The target was a DNA-binding response regulator from Alteromonadales.

Target sequence: MLKVAIIEDEKPALDKLTSQLEELNLCTLVYTNSRPVASLTELHDLELDVVFVDINLPQINGVAFAKRLIQDGYSGQLIFTTAYSEFAVDAFDMGATDYLLKPYDTERLALALNRVNHKAVGQQKTTQTLTSKFAGKVSMIEVNHIEAIKLEHGQAIAYTPSQSYPLDFALDDLMHMLPNQFVRVHRDSIANTHRIDTLERWVTGGYLITLQNSRIQVISSRNGAKLLKKILNL

Starting binder: MRTYDLLQIGRVTTPDGDIISVYIGRDLNDPDPDRYILVRRNEDDDDGDVEVILASTDKAEIAEALRRVREEIRQ

Predicted starting complex, target first:
Amino acid sequence: MLKVAIIEDEKPALDKLTSQLEELNLCTLVYTNSRPVASLTELHDLELDVVFVDINLPQINGVAFAKRLIQDGYSGQLIFTTAYSEFAVDAFDMGATDYLLKPYDTERLALALNRVNHKAVGQQKTTQTLTSKFAGKVSMIEVNHIEAIKLEHGQAIAYTPSQSYPLDFALDDLMHMLPNQFVRVHRDSIANTHRIDTLERWVTGGYLITLQNSRIQVISSRNGAKLLKKILNL
Amino acid sequence: MRTYDLLQIGRVTTPDGDIISVYIGRDLNDPDPDRYILVRRNEDDDDGDVEVILASTDKAEIAEALRRVREEIRQ
Repeated sequence: MLKVAIIEDEKPALDKLTSQLEELNLCTLVYTNSRPVASLTELHDLELDVVFVDINLPQINGVAFAKRLIQDGYSGQLIFTTAYSEFAVDAFDMGATDYLLKPYDTERLALALNRVNHKAVGQQKTTQTLTSKFAGKVSMIEVNHIEAIKLEHGQAIAYTPSQSYPLDFALDDLMHMLPNQFVRVHRDSIANTHRIDTLERWVTGGYLITLQNSRIQVISSRNGAKLLKKILNL
Repeated sequence: MRTYDLLQIGRVTTPDGDIISVYIGRDLNDPDPDRYILVRRNEDDDDGDVEVILASTDKAEIAEALRRVREEIRQ
């Protein structure tokens, strides 16, 4: 369950958001505060997944508050709430996960929380390696360097910027082993979404995917394109 | 094909039942680091085409356009 904090100075707005979060049952509300400056020190020691910050706070702009929170070491996600559109560029520049223009319904809030959960899963930093055994040689492959994996003549081939490696795994098994930036874009292909250079609409309704350094091209299925849209927020 | 970095700002269901979302962001193929885009997308359209409503380096122009688009969609 996502751990959530709310910084909001108007009680009706705080009560509405609290009630909506309880109704959704997608998160645990662990902190609220109407006074942003006082909350900076208290928030630091909480292991939060997301902070909801009202932009129109007394005495301090919510964007300025969020910058201070990040400067103080907050590494979770931010969702802004506001009645005004003029801070959207600032929120985008700061890397906010979502920007909720008031009024918003419970469905819109659920979408924002789902986006938080999706981003958190995608932020793994663990370096992983795969072993390729072929023709008496054993090669160690850093997973983050793999740009695509394609099934060729019944064998999975991993493509990196420098060379390709045969793998002794089925694509289904690889999807259970690989970090979440790897997407099964076709029954015969896996793409590393962190290594995509371009996406082009393909006549069959999928995407033509070009990888950054290897320049490998992969054509997604329609279902693969749907997964890419969801993961890349297209 | 263009690649976008987008933050969702608004989402509205039209009277016809379509879900229209509005985003602010950047075209990652645009070399100008200060140019923002305002984008509209029909979420029920599987083609995934986006409509760039405005591209501008002026944050105030983007904010005003966003306000106008939000009001039009809500009607």

Everything said here about structures and binding comes from computational prediction, with nothing measured.

The first step swapped Ile9 to Gln in the binder's first strand. Seemingly, the variant's predicted affinity was far lower than the starting design's. Ile9 had rested against the target's Ala88, Tyr99 and Leu101, and with Gln the model could not place the binder reliably. A polar amide probably had little to offer that greasy patch.

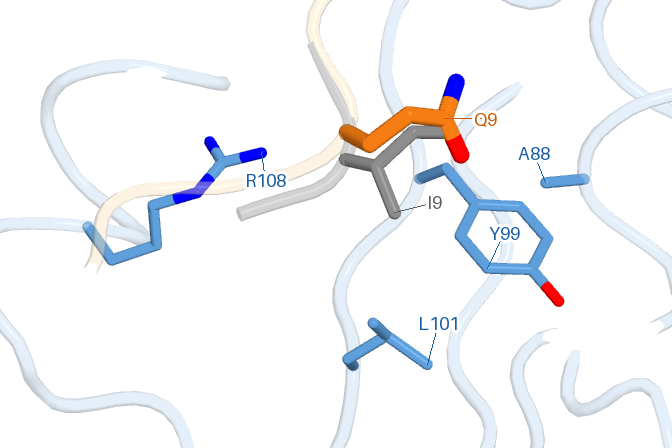
Ile9 to Gln near target Ala88, Tyr99, Leu101 and Arg108, with the old side chain gray, the new one orange and target residues blue. In every panel, a dashed line is a polar contact in that particular model; the discussion ignores those that don't recur across predictions.

Arg74 to Lys, in the binder's helix, was scored against the incumbent, still the starting design. Its predicted binding was judged about equivalent. Neither side chain kept a steady hold on the target, and the charge was conserved. The binder shifted and its Arg67 lost a salt bridge to target Glu86, at no apparent cost.

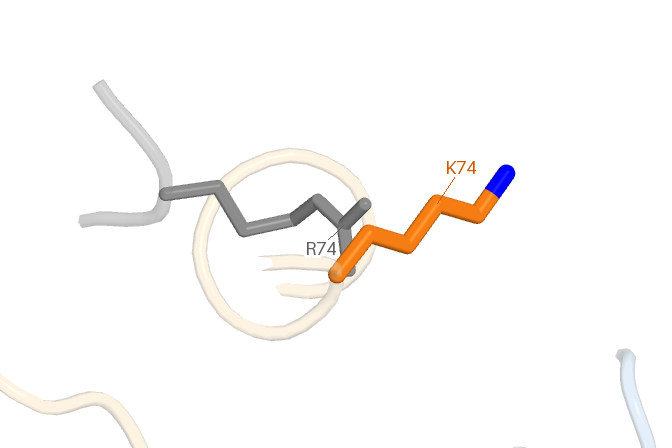
Arg74 to Lys, with no target residue near enough to draw.

Benchmarked against the incumbent, Gly48 to Glu ranked about equally for predicted binding. The pose moved, but this binder loop position had no lasting target contact before or after, so the new carboxylate had no evident partner. Gly stayed.

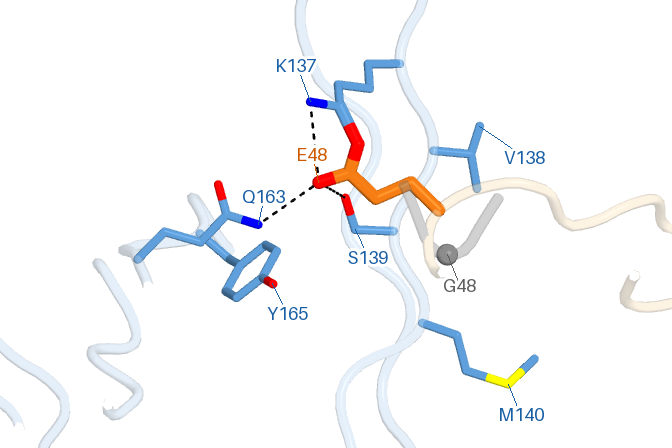
Gly48 to Glu beside target residues including Ser139, Met140, Gln163 and Tyr165.

With Gly25 to Ile, in the binder's second strand, modelled affinity fell far below the incumbent's. Gly25 had only grazed target Phe92, and the variant had no dependable docking position. A bulky, branched side chain may have crowded either the interface or the binder's own fold.

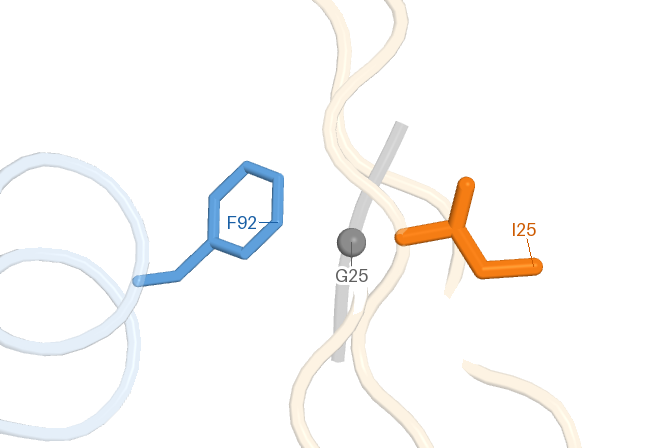
Gly25 to Ile next to target Phe92.

Ile9 to Val was scored next, and its predicted binding was judged better. Where Ile had touched the target's Ala88, Tyr99 and Leu101, Val touched only Tyr99, and the binder settled differently. Val keeps the hydrophobic, strand-friendly branching of Ile with one carbon fewer, so it may have allowed a more comfortable fit. This variant became the incumbent.

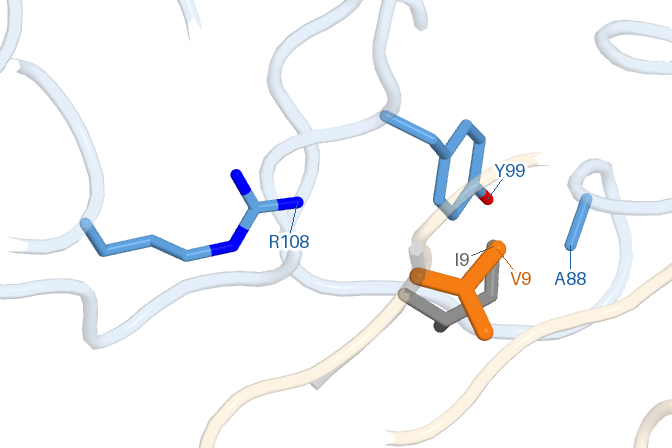
Ile9 to Val among target Ala88, Tyr99 and Arg108.

Against that incumbent, Tyr36 to Ile in the binder's third strand ranked far lower for predicted binding. Tyr36 had lain against Val89, Phe92 and Asp93 on a target helix and hydrogen-bonded to Asp93. With Ile, no convincing pose emerged. The swap removed both the ring and the hydroxyl, and either or both could have mattered.

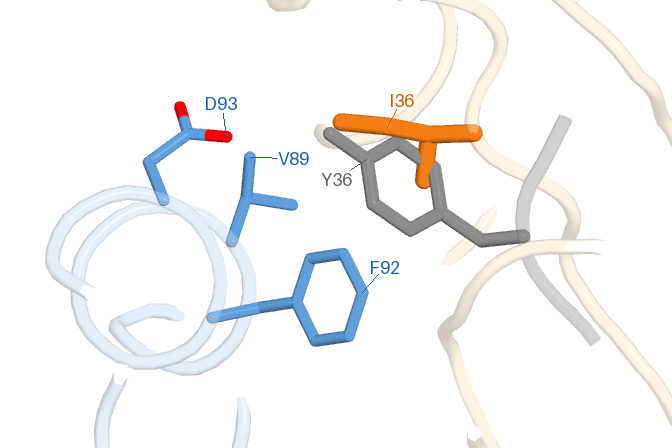
Tyr36 to Ile facing target Val89, Phe92 and Asp93.

Swapping Arg26 to Phe in the second strand seemingly lowered the computed affinity. Both side chains leaned on target Phe92, but the pose changed and two backbone hydrogen bonds disappeared, from binder Gln8 to target Arg108 and from binder Ala63 to target Ser85. Perhaps flexible Arg could meet the ring in a way that rigid Phe could not without displacing the binder.

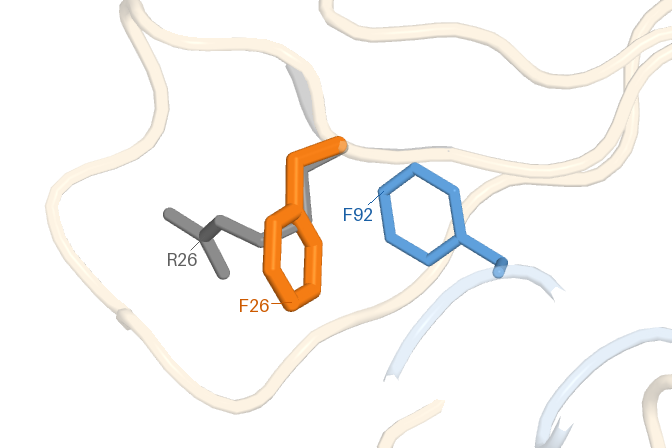
Arg26 to Phe alongside target Phe92.

Asp5 to Asn, in the first strand, was judged about equivalent to the incumbent in predicted binding. Asp had contacted the target's Phe92 and Gln128, while Asn kept Phe92 and traded Gln128 for Thr126 and Thr127. In this setting the charge appeared to matter little. Asp was retained.

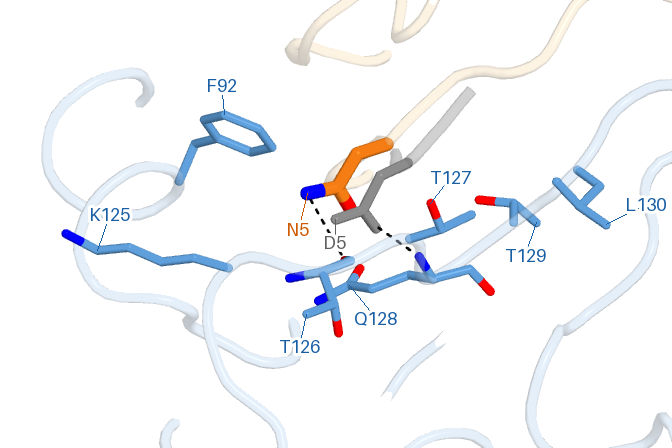
Asp5 to Asn near target Phe92 and the stretch from Lys125 to Leu130.

Benchmarked in turn, Arg2 to Lys ranked level with the incumbent for predicted binding. Near the start of the binder's first strand, Arg had just brushed the target's Thr131 and Phe169. Lys made no consistent contact in a shifted pose, but there had probably been little to lose.

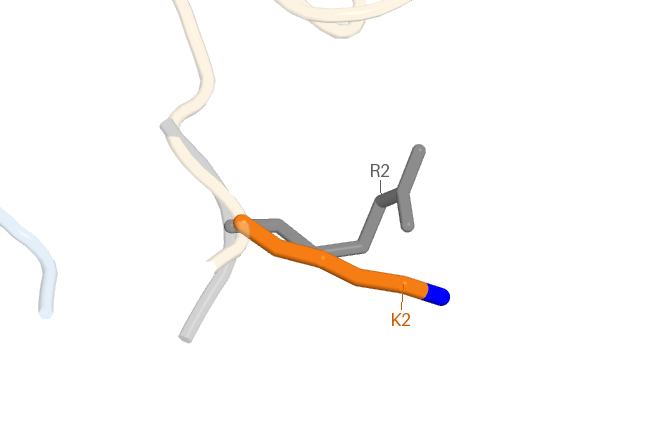
Arg2 to Lys, with no target residue within drawing range.

Asn29 to Asp, in a binder loop, left the modelled affinity about the same. Faint contacts with the target's Phe169 and Met177 vanished. As the pose moved, binder Met1 reached target Met177, and binder Arg2 and Tyr4 paired backbone to backbone with target Thr129 and Thr127. Binder Gln8 lost its backbone bond to target Arg108. The gains and losses may have cancelled, and the swap was not kept.

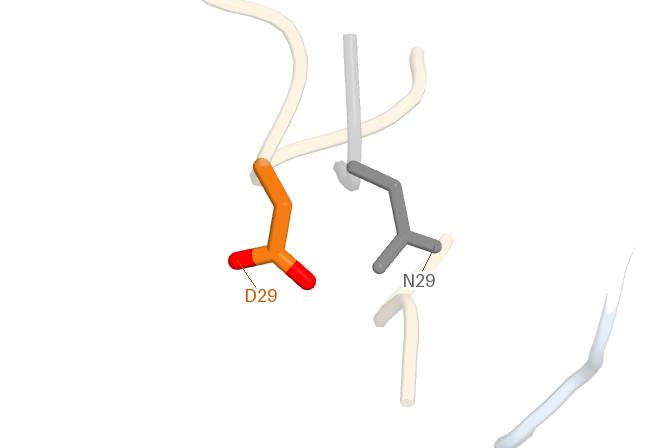
Asn29 to Asp, with no target residue close by.

Gln8 to Val, in the first strand, was scored against the incumbent, and its predicted binding was judged worse. Gln8 had packed against target Arg108, bonded to it through the backbone, and hydrogen-bonded to target Arg115. Val only skimmed those arginines and the target's Asp98 and Tyr99. The binder moved, its Leu7 left Tyr99, and its Met1 picked up target Leu130, Met177 and Leu178. Those additions apparently did not offset the looser fit around positions 7 and 8.

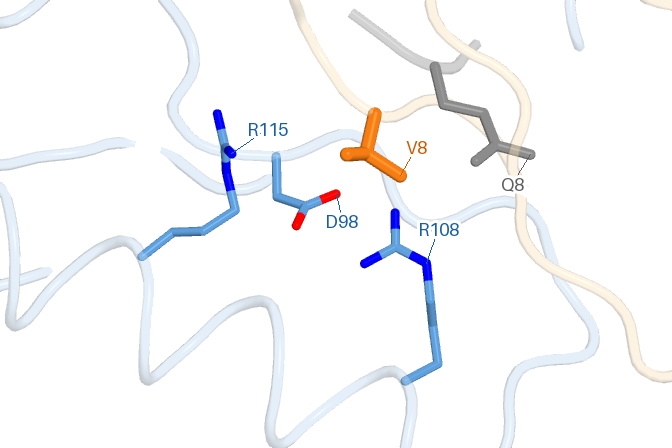
Gln8 to Val near target Asp98, Arg108 and Arg115.

Leu66 to Ile, in the binder's helix, ranked above the incumbent for predicted binding. Leu had touched the target's Ser85 and Leu101, and Ile kept only Ser85. In the altered pose, binder Met1 gained target Gln128, Leu130 and Met177, while binder Gln8 lost its backbone bond to target Arg108 and binder Arg11 left target Leu111. The different branching may have reseated the binder, though the contacts alone did not explain the gain. Ile66 was carried forward with Val9.

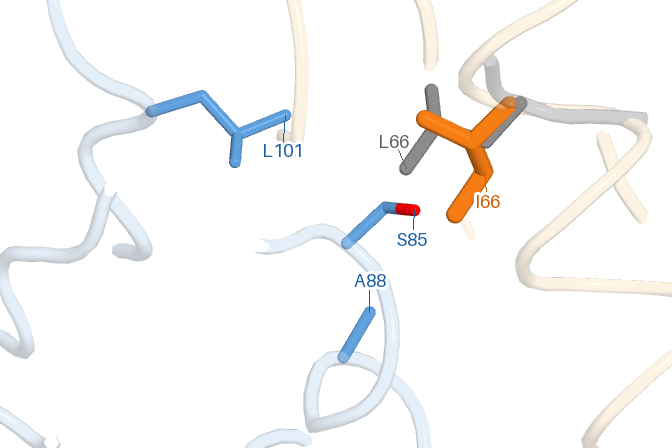
Leu66 to Ile near target Ser85, Ala88 and Leu101.

Seemingly, Gln8 to Pro gave higher predicted affinity than this new incumbent. Gln had packed against the target's Arg108 and Arg115 and hydrogen-bonded to the latter. Pro gave up that bond and sat against target Asp98 and Arg115, while binder Leu7 gained target Thr97 and binder Arg11 regained target Leu111. Its ring may have held the strand in a snug shape that Val had not, although Val was tried before Ile66 was present. Pro8 joined the incumbent.

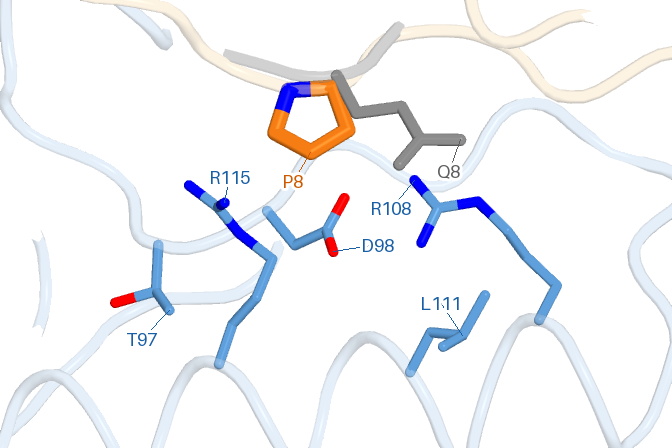
Gln8 to Pro among target Thr97, Asp98, Arg108, Leu111 and Arg115.

Val9 to Ile, restoring the original residue, was judged worse for predicted binding. Ile added target Ala88 to the existing Tyr99 contact, but binder Val50 came away from target Met140. Val had now beaten Ile in two backgrounds, suggesting that the extra carbon hindered the overall fit despite touching more of the target.

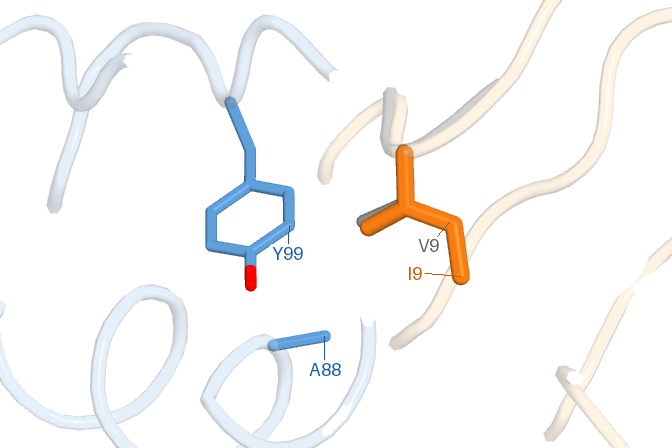
Val9 to Ile beside target Ala88 and Tyr99.

Asp5 to Asn, tried again on the current incumbent, ranked far lower for predicted binding. Both residues touched target Phe92, and binder Leu7 gained target Ala96. Farther off, binder Asp46 lost target Pro161, and binder Gly48 and Val50 lost their backbone bond and packing, respectively, with target Glu142. Since the same swap had been neutral earlier, its effect probably depended on the rest of the design. The local contacts did not explain it.

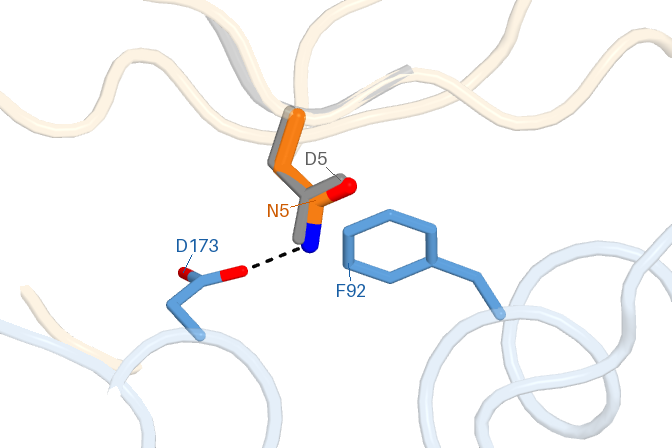
Asp5 to Asn near target Phe92 and Asp173.

With Arg67 to Asp in the binder's helix, the computed affinity was about that of the incumbent. Asp preserved a hydrogen bond to target Ser85 but lost the salt bridge to target Glu86, and binder Val50 left target Met140. Even a charge reversal was tolerated, suggesting that this bridge contributed little. Arg remained.

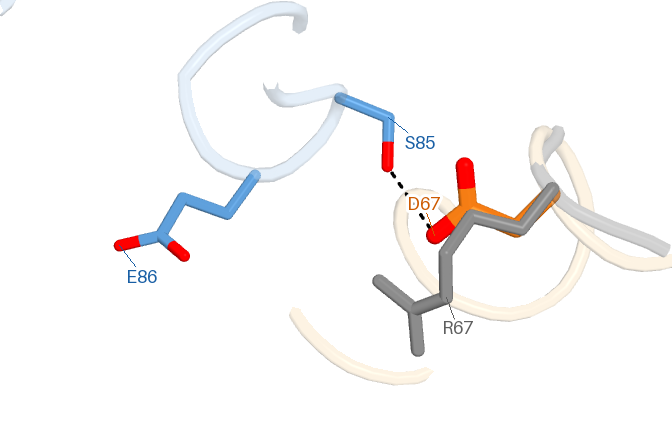
Arg67 to Asp facing target Ser85 and Glu86.

Asp47 to Glu, in a binder loop, was scored against the incumbent, and its predicted binding was judged worse. Asp had nestled against the target's Thr160, Ser162 and Gln163, hydrogen-bonding to Thr160 and to both the side chain and backbone of Ser162. Glu still bonded to Thr160 and Ser162 and reached target Tyr165, but its backbone partner became Gln163. Binder Arg11 lost a salt bridge to target Glu107, and binder Val52 left target Met140. The longer side chain may have found its new partners at the expense of contacts elsewhere.

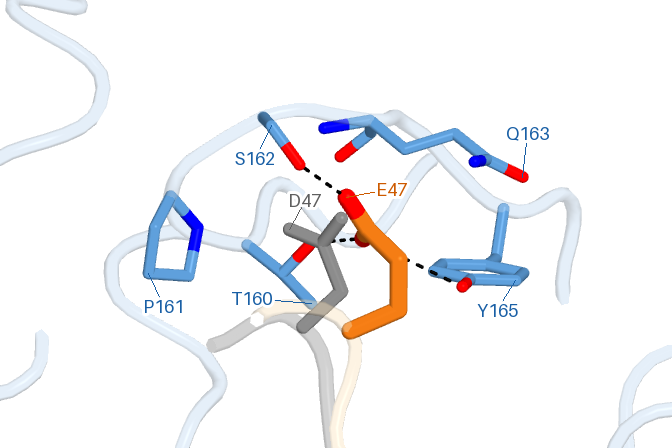
Asp47 to Glu among target Thr160, Pro161, Ser162, Gln163 and Tyr165.

The best design overall combined Ile9 to Val, Leu66 to Ile and Gln8 to Pro. Its predicted binding was far better than the starting design's, and its interface was modelled with confidence.

Final binder: MRTYDLLPVGRVTTPDGDIISVYIGRDLNDPDPDRYILVRRNEDDDDGDVEVILASTDKAEIAEAIRRVREEIRQ

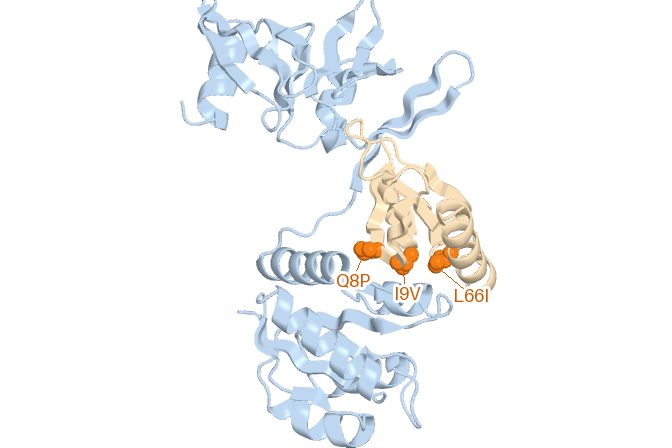
The final complex, with the target pale blue, the binder pale orange and the side chains changed from the start as orange spheres.

The predictions favored a binder that covered the target's Ala88, Val89, Phe92 and Tyr99 with well-fitted, largely hydrophobic side chains. Binder Leu7, Ile24 and Ile62 supplied such packing, and Tyr36 added a ring with a hydroxyl for target Asp93. Among the binder residues compared, the preferences were small, hydrophobic Val at 9, rigid Pro at 8, Ile at 66, Gly at 25 and Arg at 26, with Asp the safer choice at 5.

The final model also extended beyond that patch. Binder Arg2 and Tyr4 paired with the target backbone at Thr129 and Thr127, and binder Gly48 and Val50 did so at Glu142 and Met140. Short, acidic Asp suited binder position 47, opposite target Thr160 and Ser162.

The swaps to avoid, by these predictions, were Gln or Ile at binder position 9, Val at 8, Ile at 25 or 36, Phe at 26, Glu at 47 and, in the final background, Asn at 5. The swaps tried at binder positions 2, 29, 48, 67 and 74 made little difference. Overall fit appeared to matter more than how many target residues any one side chain could reach.